# Reading an antibody interface with a PadR family regulator

The target is a PadR family transcriptional regulator from Ignisphaera aggregans. The site spans several helices and the neighbouring loops and strands, and the binder is an antibody Fv.

Target sequence: MSSSKALRRLLRKLTVEILWIYVVRVLMSFGPMRAYEIKKKISEVFELRVPTITVYTVIYRLCNEGLLESVRIGAEVMYRVTDKGVEEFAKALEFLDKTISKLKQ

Starting design: VH: QVQLQQSGAELVKPGASVKISCKASGYDFAFYYINWVKQRPGKGLEWIGQIWPLLRVINYNGKFKGKATLTADKSSSTAYMQFSSLTSEDSAVYFCARNPGPGTTHFDYWGQGTTLTVSS VL: DIQMTQTTSSLSASLGDRVSISCRASQDVDFRLNWYQQKPDGTVKLLIHYGRMIASGVPSRFSGSGFGTDYSLTITNLEQEDIATYFCQQFLDLPYTFGAGTKLEIK

Predicted structure:
């Protein structure tokens, strides 16, 4: 018995369309990582398979917005979450929590 | 400056519960993870879990899930760890420790430790 | 869980010596490794993070090295204050795990 199309669409929208939330979350747990490691951790922790280009595009946009920053550790370029990134992540989680609460009224 | 002040030593009987506190000062308490670590005499260290006080996001070491409960009170800048159904295996020194900022994974400031003795 | 092994439980050295403390992970941790110092009074201090980055306020005679599964903490020009137990810790995966510690004594 598979889920309805409407439910499957919701599940995709709350993963792919908000991928930046998962990017921030793994960086909060595991510290600075290379771009390919971020993709790998998202797959391992959340069981999400996302195209490489999609993950890299999200990382690029988050850096432009100041939610992530690149740092050099040795010869490697890594990404870390900024204070602003954590603050925006917290706002996003608060919004989702309030939305769920309202839907249950 | 940054300080983590833990509650005092506890002497309890098997089967009891205990709640250990960790009061933070000198930084924005809610914004940084607080970690809890167990140390038995002559043994290494075991990570129990961590709590992000701002939204109470908690990660447990599976070994301690169901045994330890992590909470935080943002208004008093205090983290708590509660144990239930204590046994002699729970006798140890327990530390709280913080991460120095968002997205970090090392523990830069540690509490002084709280000794828990579970004795018949 | 990733196992962290410090095979040497204690070692003795003289003031001014150089010592190395080893730590082996059960899998490649790719520099996701910290070193901590615990003084005899129980206080704990971060020394090294990311396998080789010296923490703020830590003397330069402390250094970290290694890669993959094998890491070392090196202390040069040993001083009396270096009497402590040294722990490694991995942060590649949850749960974070520690080595059993290496106690350093100075003759």
């Amino acid at each position: 018995m598979s889920s309805s199309k409407a439910l499957r669409r919701l599940l995709r929208k709350l993963t792919v369309e908000i991928l930046w939330i998962y990017v921030v979350r793994v960086l909060m747990s595991f510290g600075p990582m290379r771009a390919y490691e971020i993709k790998k951790k998202i797959s391992e922790v959340f069981e999400l398979r996302v195209p490489t280009i999609t993950v890299y595009t999200v990382i690029y946009r988050l850096c432009n917005e100041g939610l992530l920053e690149s740092v050099r550790i040795g010869a490697e370029v890594m990404y870390r979450v900024t204070d602003k990134g954590v603050e925006e992540f917290a706002k996003a989680l608060e919004f989702l929590d309030k939305t769920i609460s309202k839907l249950k009224q | 400056q940054v300080q983590l002040q833990q509650s005092g030593a506890e002497l309890v009987k098997p089967g009891a519960s205990v709640k250990i506190s960790c009061k933070a000062s000198g930084y924005d308490f809610a914004f940084y993870y607080i970690n809890w670590v167990k140390q038995r005499p002559g043994k290494g260290l075991e990570w129990i879990g961590q709590i992000w006080p701002l939204l109470r996001v908690i990660n447990y070491n599976g070994k301690f899930k169901g045994k330890a409960t992590l909470t935080a009170d943002k208004s008093s800048s205090t983290a708590y760890m509660q144990f239930s159904s204590l046994t002699s295996e729970d006798s140890a020194v327990y530390f709280c420790a913080r991460n120095p900022g968002p997205g970090t994974t090392h523990f830069d400031y540690w509490g002084q430790g709280t000794t828990l003795t579970v004795s018949s | 869980d990733i196992q962290m092994t410090q095979t040497t439980s204690s070692l003795s050295a003289s003031l001014g010596d150089r010592v190395s403390i080893s730590c082996r992970a059960s899998q490649d941790v790719d520099f996701r490794l910290n070193w901590y110092q615990q003084k005899p009074d129980g206080t704990v201090k971060l020394l090294i993070h990311y396998g080789r980055m010296i923490a703020s306020g830590v003397p330069s005679r402390f250094s970290g090295s290694g890669f993959g599964t094998d890491y070392s903490l090196t202390i040069t020009n040993l001083e009396q204050e270096d009497i402590a137990t040294y722990f490694c810790q991995q942060f590649l995966d949850l749960p974070y795990t520690f080595g059993a510690g290496t106690k350093l004594e100075i003759k």

All structures and binding effects here are computed, and none has been tested experimentally. Numbering runs sequentially along each chain, without an antibody scheme. Binder residues carry VH or VL, and unprefixed residues are the target's. Each round is compared with the working design, the best so far.

## The helical face

Q: VH Trp52 lies against Met28, Val86, Phe89 and Ala90, while the backbone of VL Leu92 hydrogen-bonds to Lys41. How would you characterise VH Trp52Tyr with VL Leu92Thr?

A: Unfavourable: predicted binding suffers, and the starting design stays. The complex cannot be modelled with confidence. A smaller ring may cover this hydrophobic patch poorly, but either swap could be responsible.

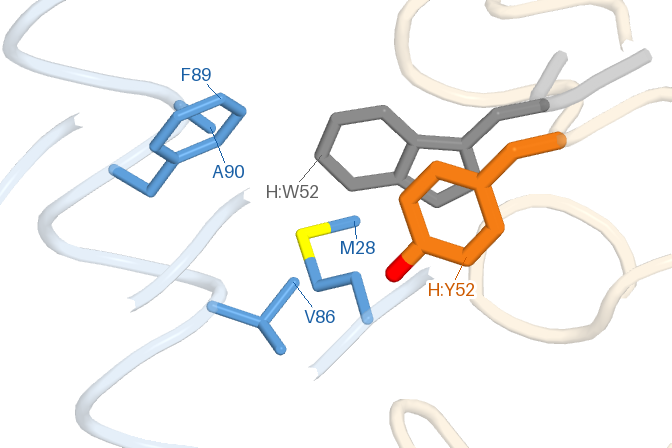
VH Trp52Tyr near Met28, Val86, Phe89 and Ala90, with the old side chain gray, the new one orange and target residues blue, as in all close-ups. Dashes in these pictures mark polar contacts in a single prediction; the text goes by what most predictions agree on, which may be fewer bonds.

Q: VH Phe31 rests on Asp83, Val86 and Glu87. Is binding preserved, improved or reduced by VH Phe31Leu?

A: Reduced, the model predicts, so phenylalanine stays. Leucine makes no lasting contact, probably because it lacks the ring's reach and flat face.

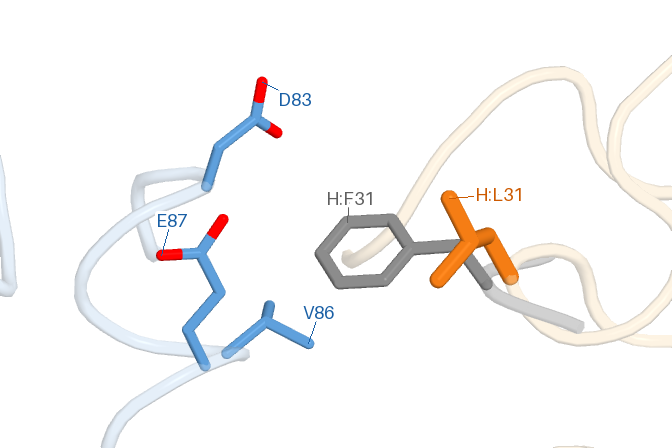
VH Phe31Leu with Asp83, Val86 and Glu87.

Q: VH Gly101 has no consistent target contact. Does VH Gly101Lys tend to improve or spoil binding?

A: It tends to improve predicted binding, and joins the working design. Lysine only grazes Asp83, while VH Pro102 loses its backbone hydrogen bond to Arg80 and its packing against Asp83. Attraction between opposite charges may help, though these contacts hardly explain the gain.

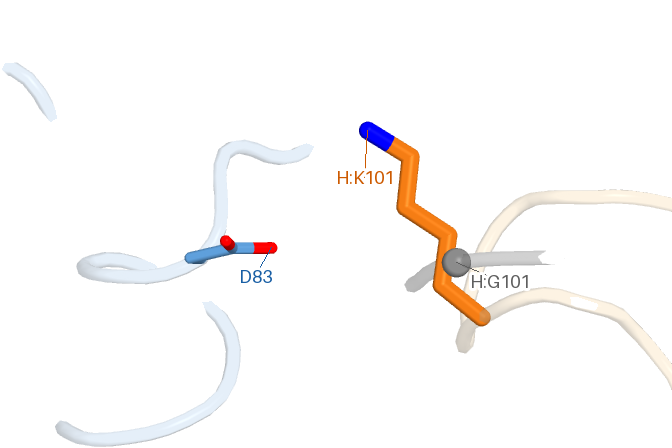
VH Gly101Lys beside Asp83.

## The target's loops and their surroundings

Q: VH Thr105 sits against Phe30. If we make VH Thr105Arg, do we lose affinity?

A: Yes, predicted affinity falls, and threonine stays. Arginine lies along Ser29, Phe30 and Gly31 and hydrogen-bonds to their backbone. However, VL Leu92 loses its bond to Lys41, VL Tyr96 its bond to Ser29, and VH Leu55 its contact with Glu94. Fitting the long side chain may shift the wider interface.

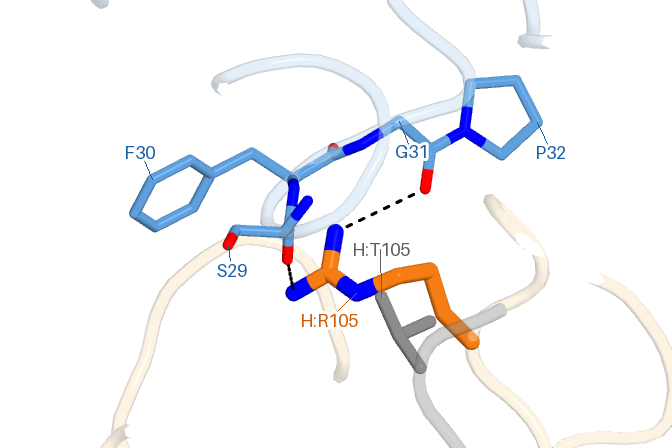
VH Thr105Arg with Ser29, Phe30, Gly31 and Pro32.

Q: VL Arg52 just brushes Gly74. With VL Arg52Leu, is binding tightened or loosened?

A: Seemingly neither in the prediction, so arginine remains. Leucine finds no stable contact, suggesting that the original touch contributes little.

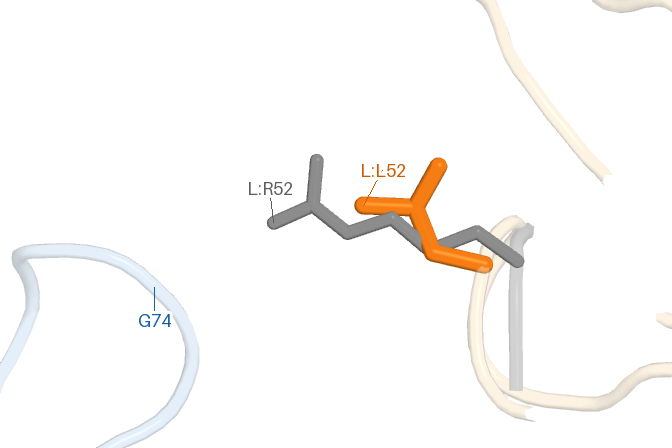
VL Arg52Leu near Gly74.

## The patch around Met28

Q: VH Trp52 still covers Met28, Val86, Phe89 and Ala90. Does VH Trp52Leu help or hurt?

A: It hurts predicted binding and is dropped. Leucine keeps only a faint contact with Met28, although VH Leu54 settles against Ala90. Hydrophobicity alone seems insufficient here, and tryptophan's breadth probably matters.

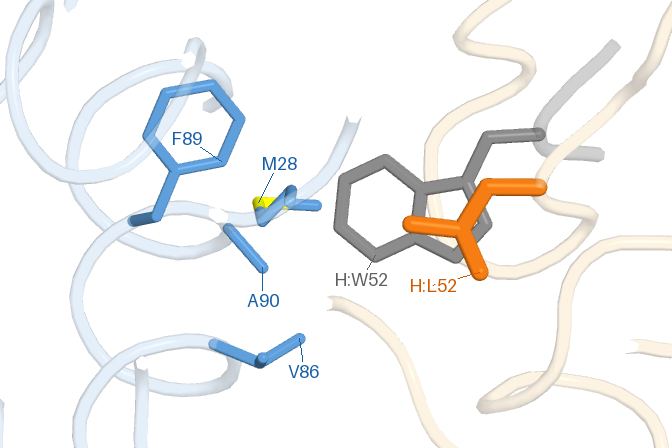
VH Trp52Leu with Met28, Val86, Phe89 and Ala90.

## Charged residues and the flanks

Q: VL Leu92 reaches Lys41 through its backbone. How would you characterise VL Leu92Val?

A: Neutral: modelled binding is essentially unaltered, and leucine stays. Valine keeps the hydrogen bond, which does not directly involve the side chain.

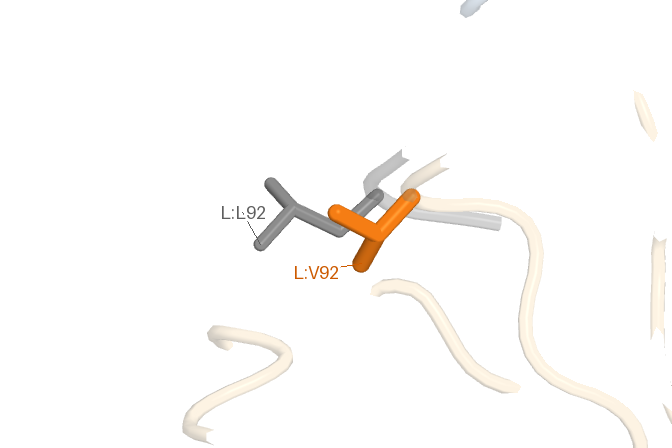
VL Leu92Val, with no target residue close enough to draw.

Q: VL Arg32 forms a salt bridge with Glu37 and hydrogen-bonds to the Pro32 backbone, despite the like charge of Arg34 nearby. Is binding preserved, improved or reduced by VL Arg32Leu?

A: Greatly reduced in the prediction, so arginine stays. No reliable binding arrangement emerges. Leucine can supply neither polar interaction, and together they probably outweigh any repulsion from Arg34.

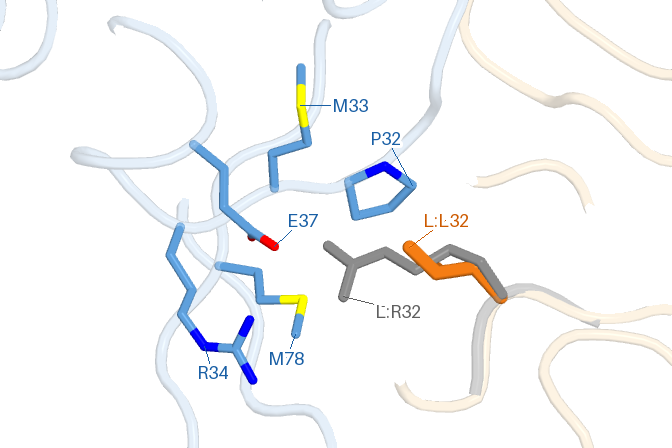
VL Arg32Leu laid onto the earlier design's pose, with Pro32, Arg34 and Glu37.

Q: VH Leu54 skims Ala90, and VL Tyr50 leans on Ile73. Does VH Leu54Asp with VL Tyr50His tend to improve or spoil binding?

A: It spoils predicted binding badly, and both swaps are dropped. The antibody's placement becomes uncertain. Aspartate may be repelled by Glu87 and Glu94, and histidine may cover Ile73 less well, but this round cannot separate them.

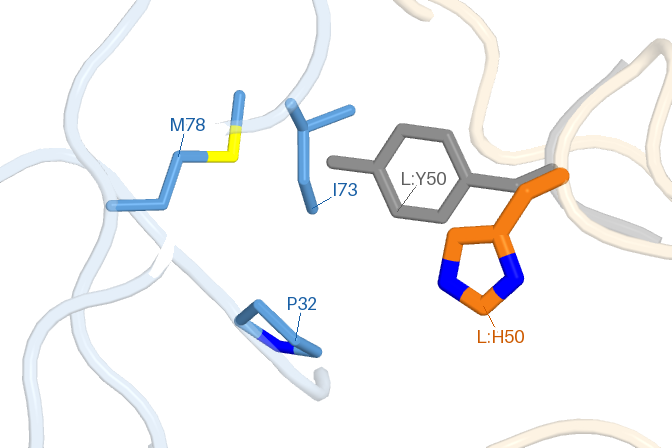
VL Tyr50His laid onto the earlier design's pose, with Pro32, Ile73 and Met78.

Q: VH Tyr33 contacts Met28. VL Asp30 pairs with Arg34 and VL Asp93 with Lys41, close to the like charges of Glu37 and Glu44 respectively. If we combine VH Tyr33Asn, VL Asp30Tyr and VL Asp93Thr, do we lose affinity?

A: Yes, predicted affinity falls sharply, and none is kept. The model finds no trustworthy pose. Removing an aromatic contact and the salt bridges is plausibly costly, though each swap's share is unknown.

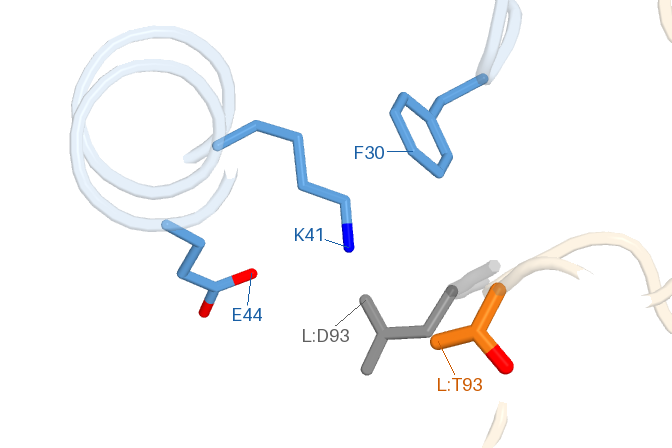
VL Asp93Thr with Phe30, Lys41 and Glu44.

Q: VL Leu92 still offers its backbone to Lys41. With VL Leu92Phe, is binding tightened or loosened?

A: Seemingly neither, as computed, so leucine remains. The hydrogen bond survives, though VH Leu55 loses touch with Glu94. The position appears to tolerate different hydrophobic shapes.

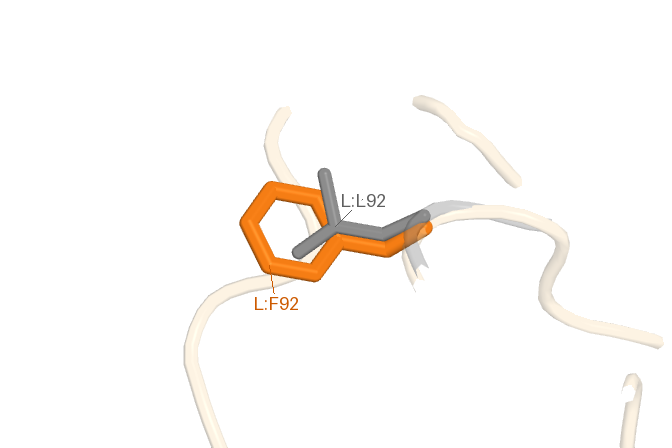
VL Leu92Phe, with no target residue near enough to show.

## Around Met28, Ser29 and Phe30

Q: VH Thr105 meets Phe30, and VL Leu92 bonds to Lys41. Does VH Thr105Leu with VL Leu92Tyr help or hurt?

A: It hurts in the model, and the pair is discarded. VH Leu105 spreads over Ser29, Phe30 and Gly31. VL Tyr92 lacks the backbone bond and only brushes Phe30, Glu37, Lys40 and Lys41. Crowding at VH position 105 would fit the arginine result, but tyrosine may share the blame.

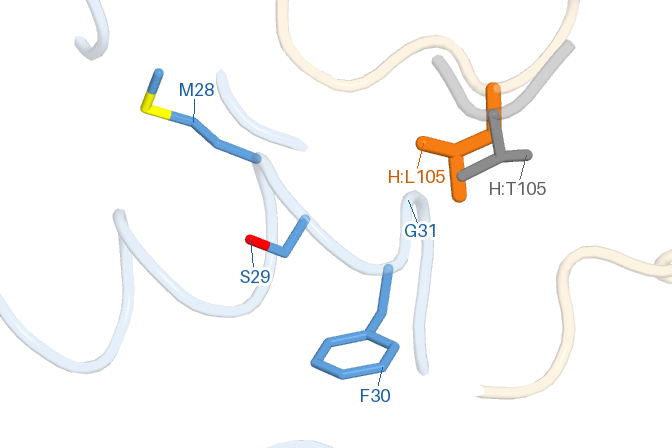
VH Thr105Leu with Met28, Ser29, Phe30 and Gly31.

Q: VH Tyr33 rests against Met28, and VL Tyr96 hydrogen-bonds to the Ser29 backbone. How would you characterise VH Tyr33Trp with VL Tyr96Phe?

A: Favourable: predicted binding improves, and both enter the working design. Tryptophan keeps the Met28 packing and adds a hydrogen bond to its backbone. Phenylalanine, lacking the hydroxyl, merely grazes Ser29. The larger ring may drive the gain, but neither swap is tested alone.

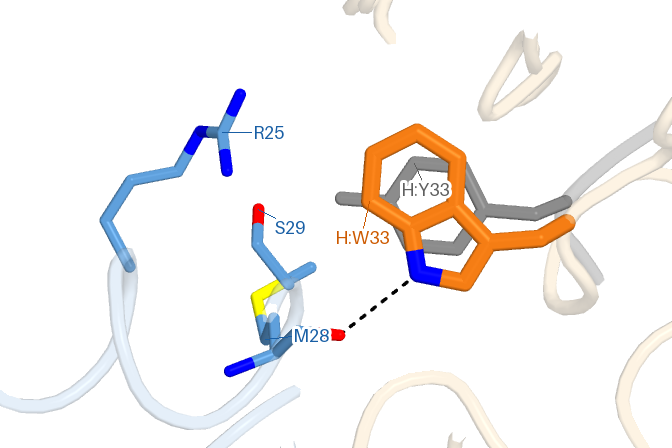
VH Tyr33Trp with Arg25, Met28 and Ser29.

## Across the strands, loops and helices

Q: VH Val57 contacts Arg25. VH Gly103 lightly touches Leu27, Met28, Gly31, Pro32 and Val81, and VL Arg52 now skims Ile73 and Gly74. Is binding preserved, improved or reduced by VH Val57Ile, VH Gly103Tyr and VL Arg52Trp together?

A: Improved, by prediction, and all three carry forward. Isoleucine meets Phe89. Tyrosine nestles against Arg80, Val81 and Val86 and hydrogen-bonds to Asp83, while tryptophan remains marginal beside Ile73 and Gly74. Filling the space beside glycine is a plausible explanation, but credit belongs to the set.

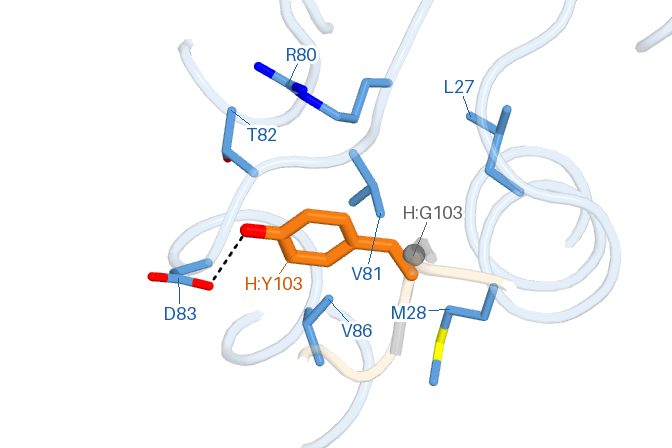
VH Gly103Tyr with Arg80, Val81, Asp83 and Val86.

Q: VH Thr105 still touches Phe30, and VL Arg32 holds Glu37 and the Pro32 backbone. Does VH Thr105Arg with VL Arg32Tyr tend to improve or spoil binding?

A: It severely spoils predicted binding, so neither is adopted. No dependable complex is obtained. Both positions have fared poorly when changed alone, and tyrosine cannot replace the salt bridge, so both swaps may contribute.

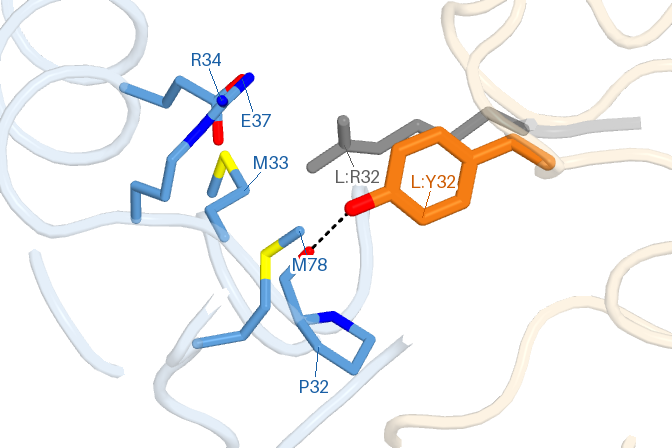
VL Arg32Tyr with Pro32, Arg34 and Glu37.

Q: VH Leu54 makes only glancing contact with Ala90. If we make VH Leu54Trp, do we lose affinity?

A: No, predicted affinity is about the same, and leucine stays. Tryptophan lies against Glu87 and Ala90 and hydrogen-bonds to Glu94. VH Phe31 also gains contact with Asp83, and VH Trp52 with Ala90. The contacts do not explain why no benefit follows.

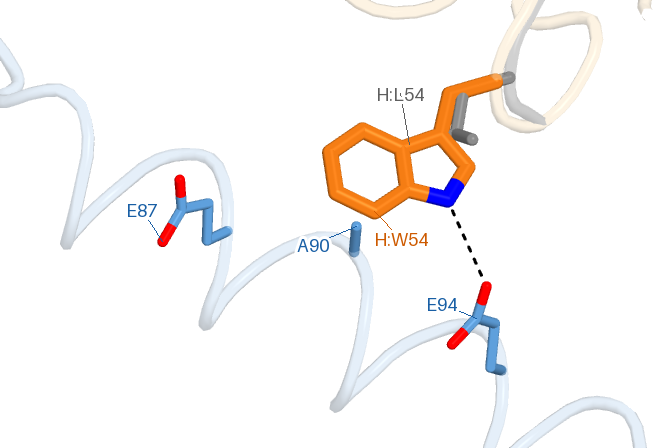
VH Leu54Trp with Glu87, Ala90 and Glu94.

## What this target wants

The best design carries VH Tyr33Trp, Val57Ile, Gly101Lys and Gly103Tyr, with VL Arg52Trp and Tyr96Phe. Its predicted binding is far better than the starting design's, and its interface is modelled confidently.

Final design: VH: QVQLQQSGAELVKPGASVKISCKASGYDFAFYWINWVKQRPGKGLEWIGQIWPLLRIINYNGKFKGKATLTADKSSSTAYMQFSSLTSEDSAVYFCARNPKPYTTHFDYWGQGTTLTVSS VL: DIQMTQTTSSLSASLGDRVSISCRASQDVDFRLNWYQQKPDGTVKLLIHYGWMIASGVPSRFSGSGFGTDYSLTITNLEQEDIATYFCQQFLDLPFTFGAGTKLEIK

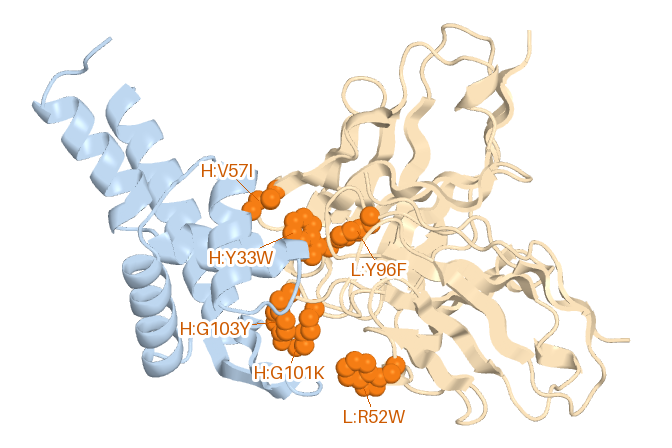
The whole final complex, with the target pale blue, the binder pale orange and side chains that differ from the start as orange spheres.

The predictions favor broad aromatics over the patch around Met28, Val86 and Phe89, with the clearest evidence for VH Trp52 and VH Phe31. VH Trp33, Ile57 and Tyr103 extend that coverage, though each arrives with other swaps. VH Leu55 adds packing along Ala90, Leu93 and Glu94.

They also favor complementary charges: VL Arg32 against Glu37, and VH Lys101, which forms a salt bridge with Asp83 in the final model. VL Asp30 and Asp93 retain their pairings with Arg34 and Lys41, but are never tested individually. VL position 92 accepts leucine, valine or phenylalanine with its backbone bond intact.

The predictions argue against shrinking the aromatics at VH positions 31 and 52, removing VL Arg32, or enlarging VH Thr105 beside Phe30, where added local contacts can come at the expense of others.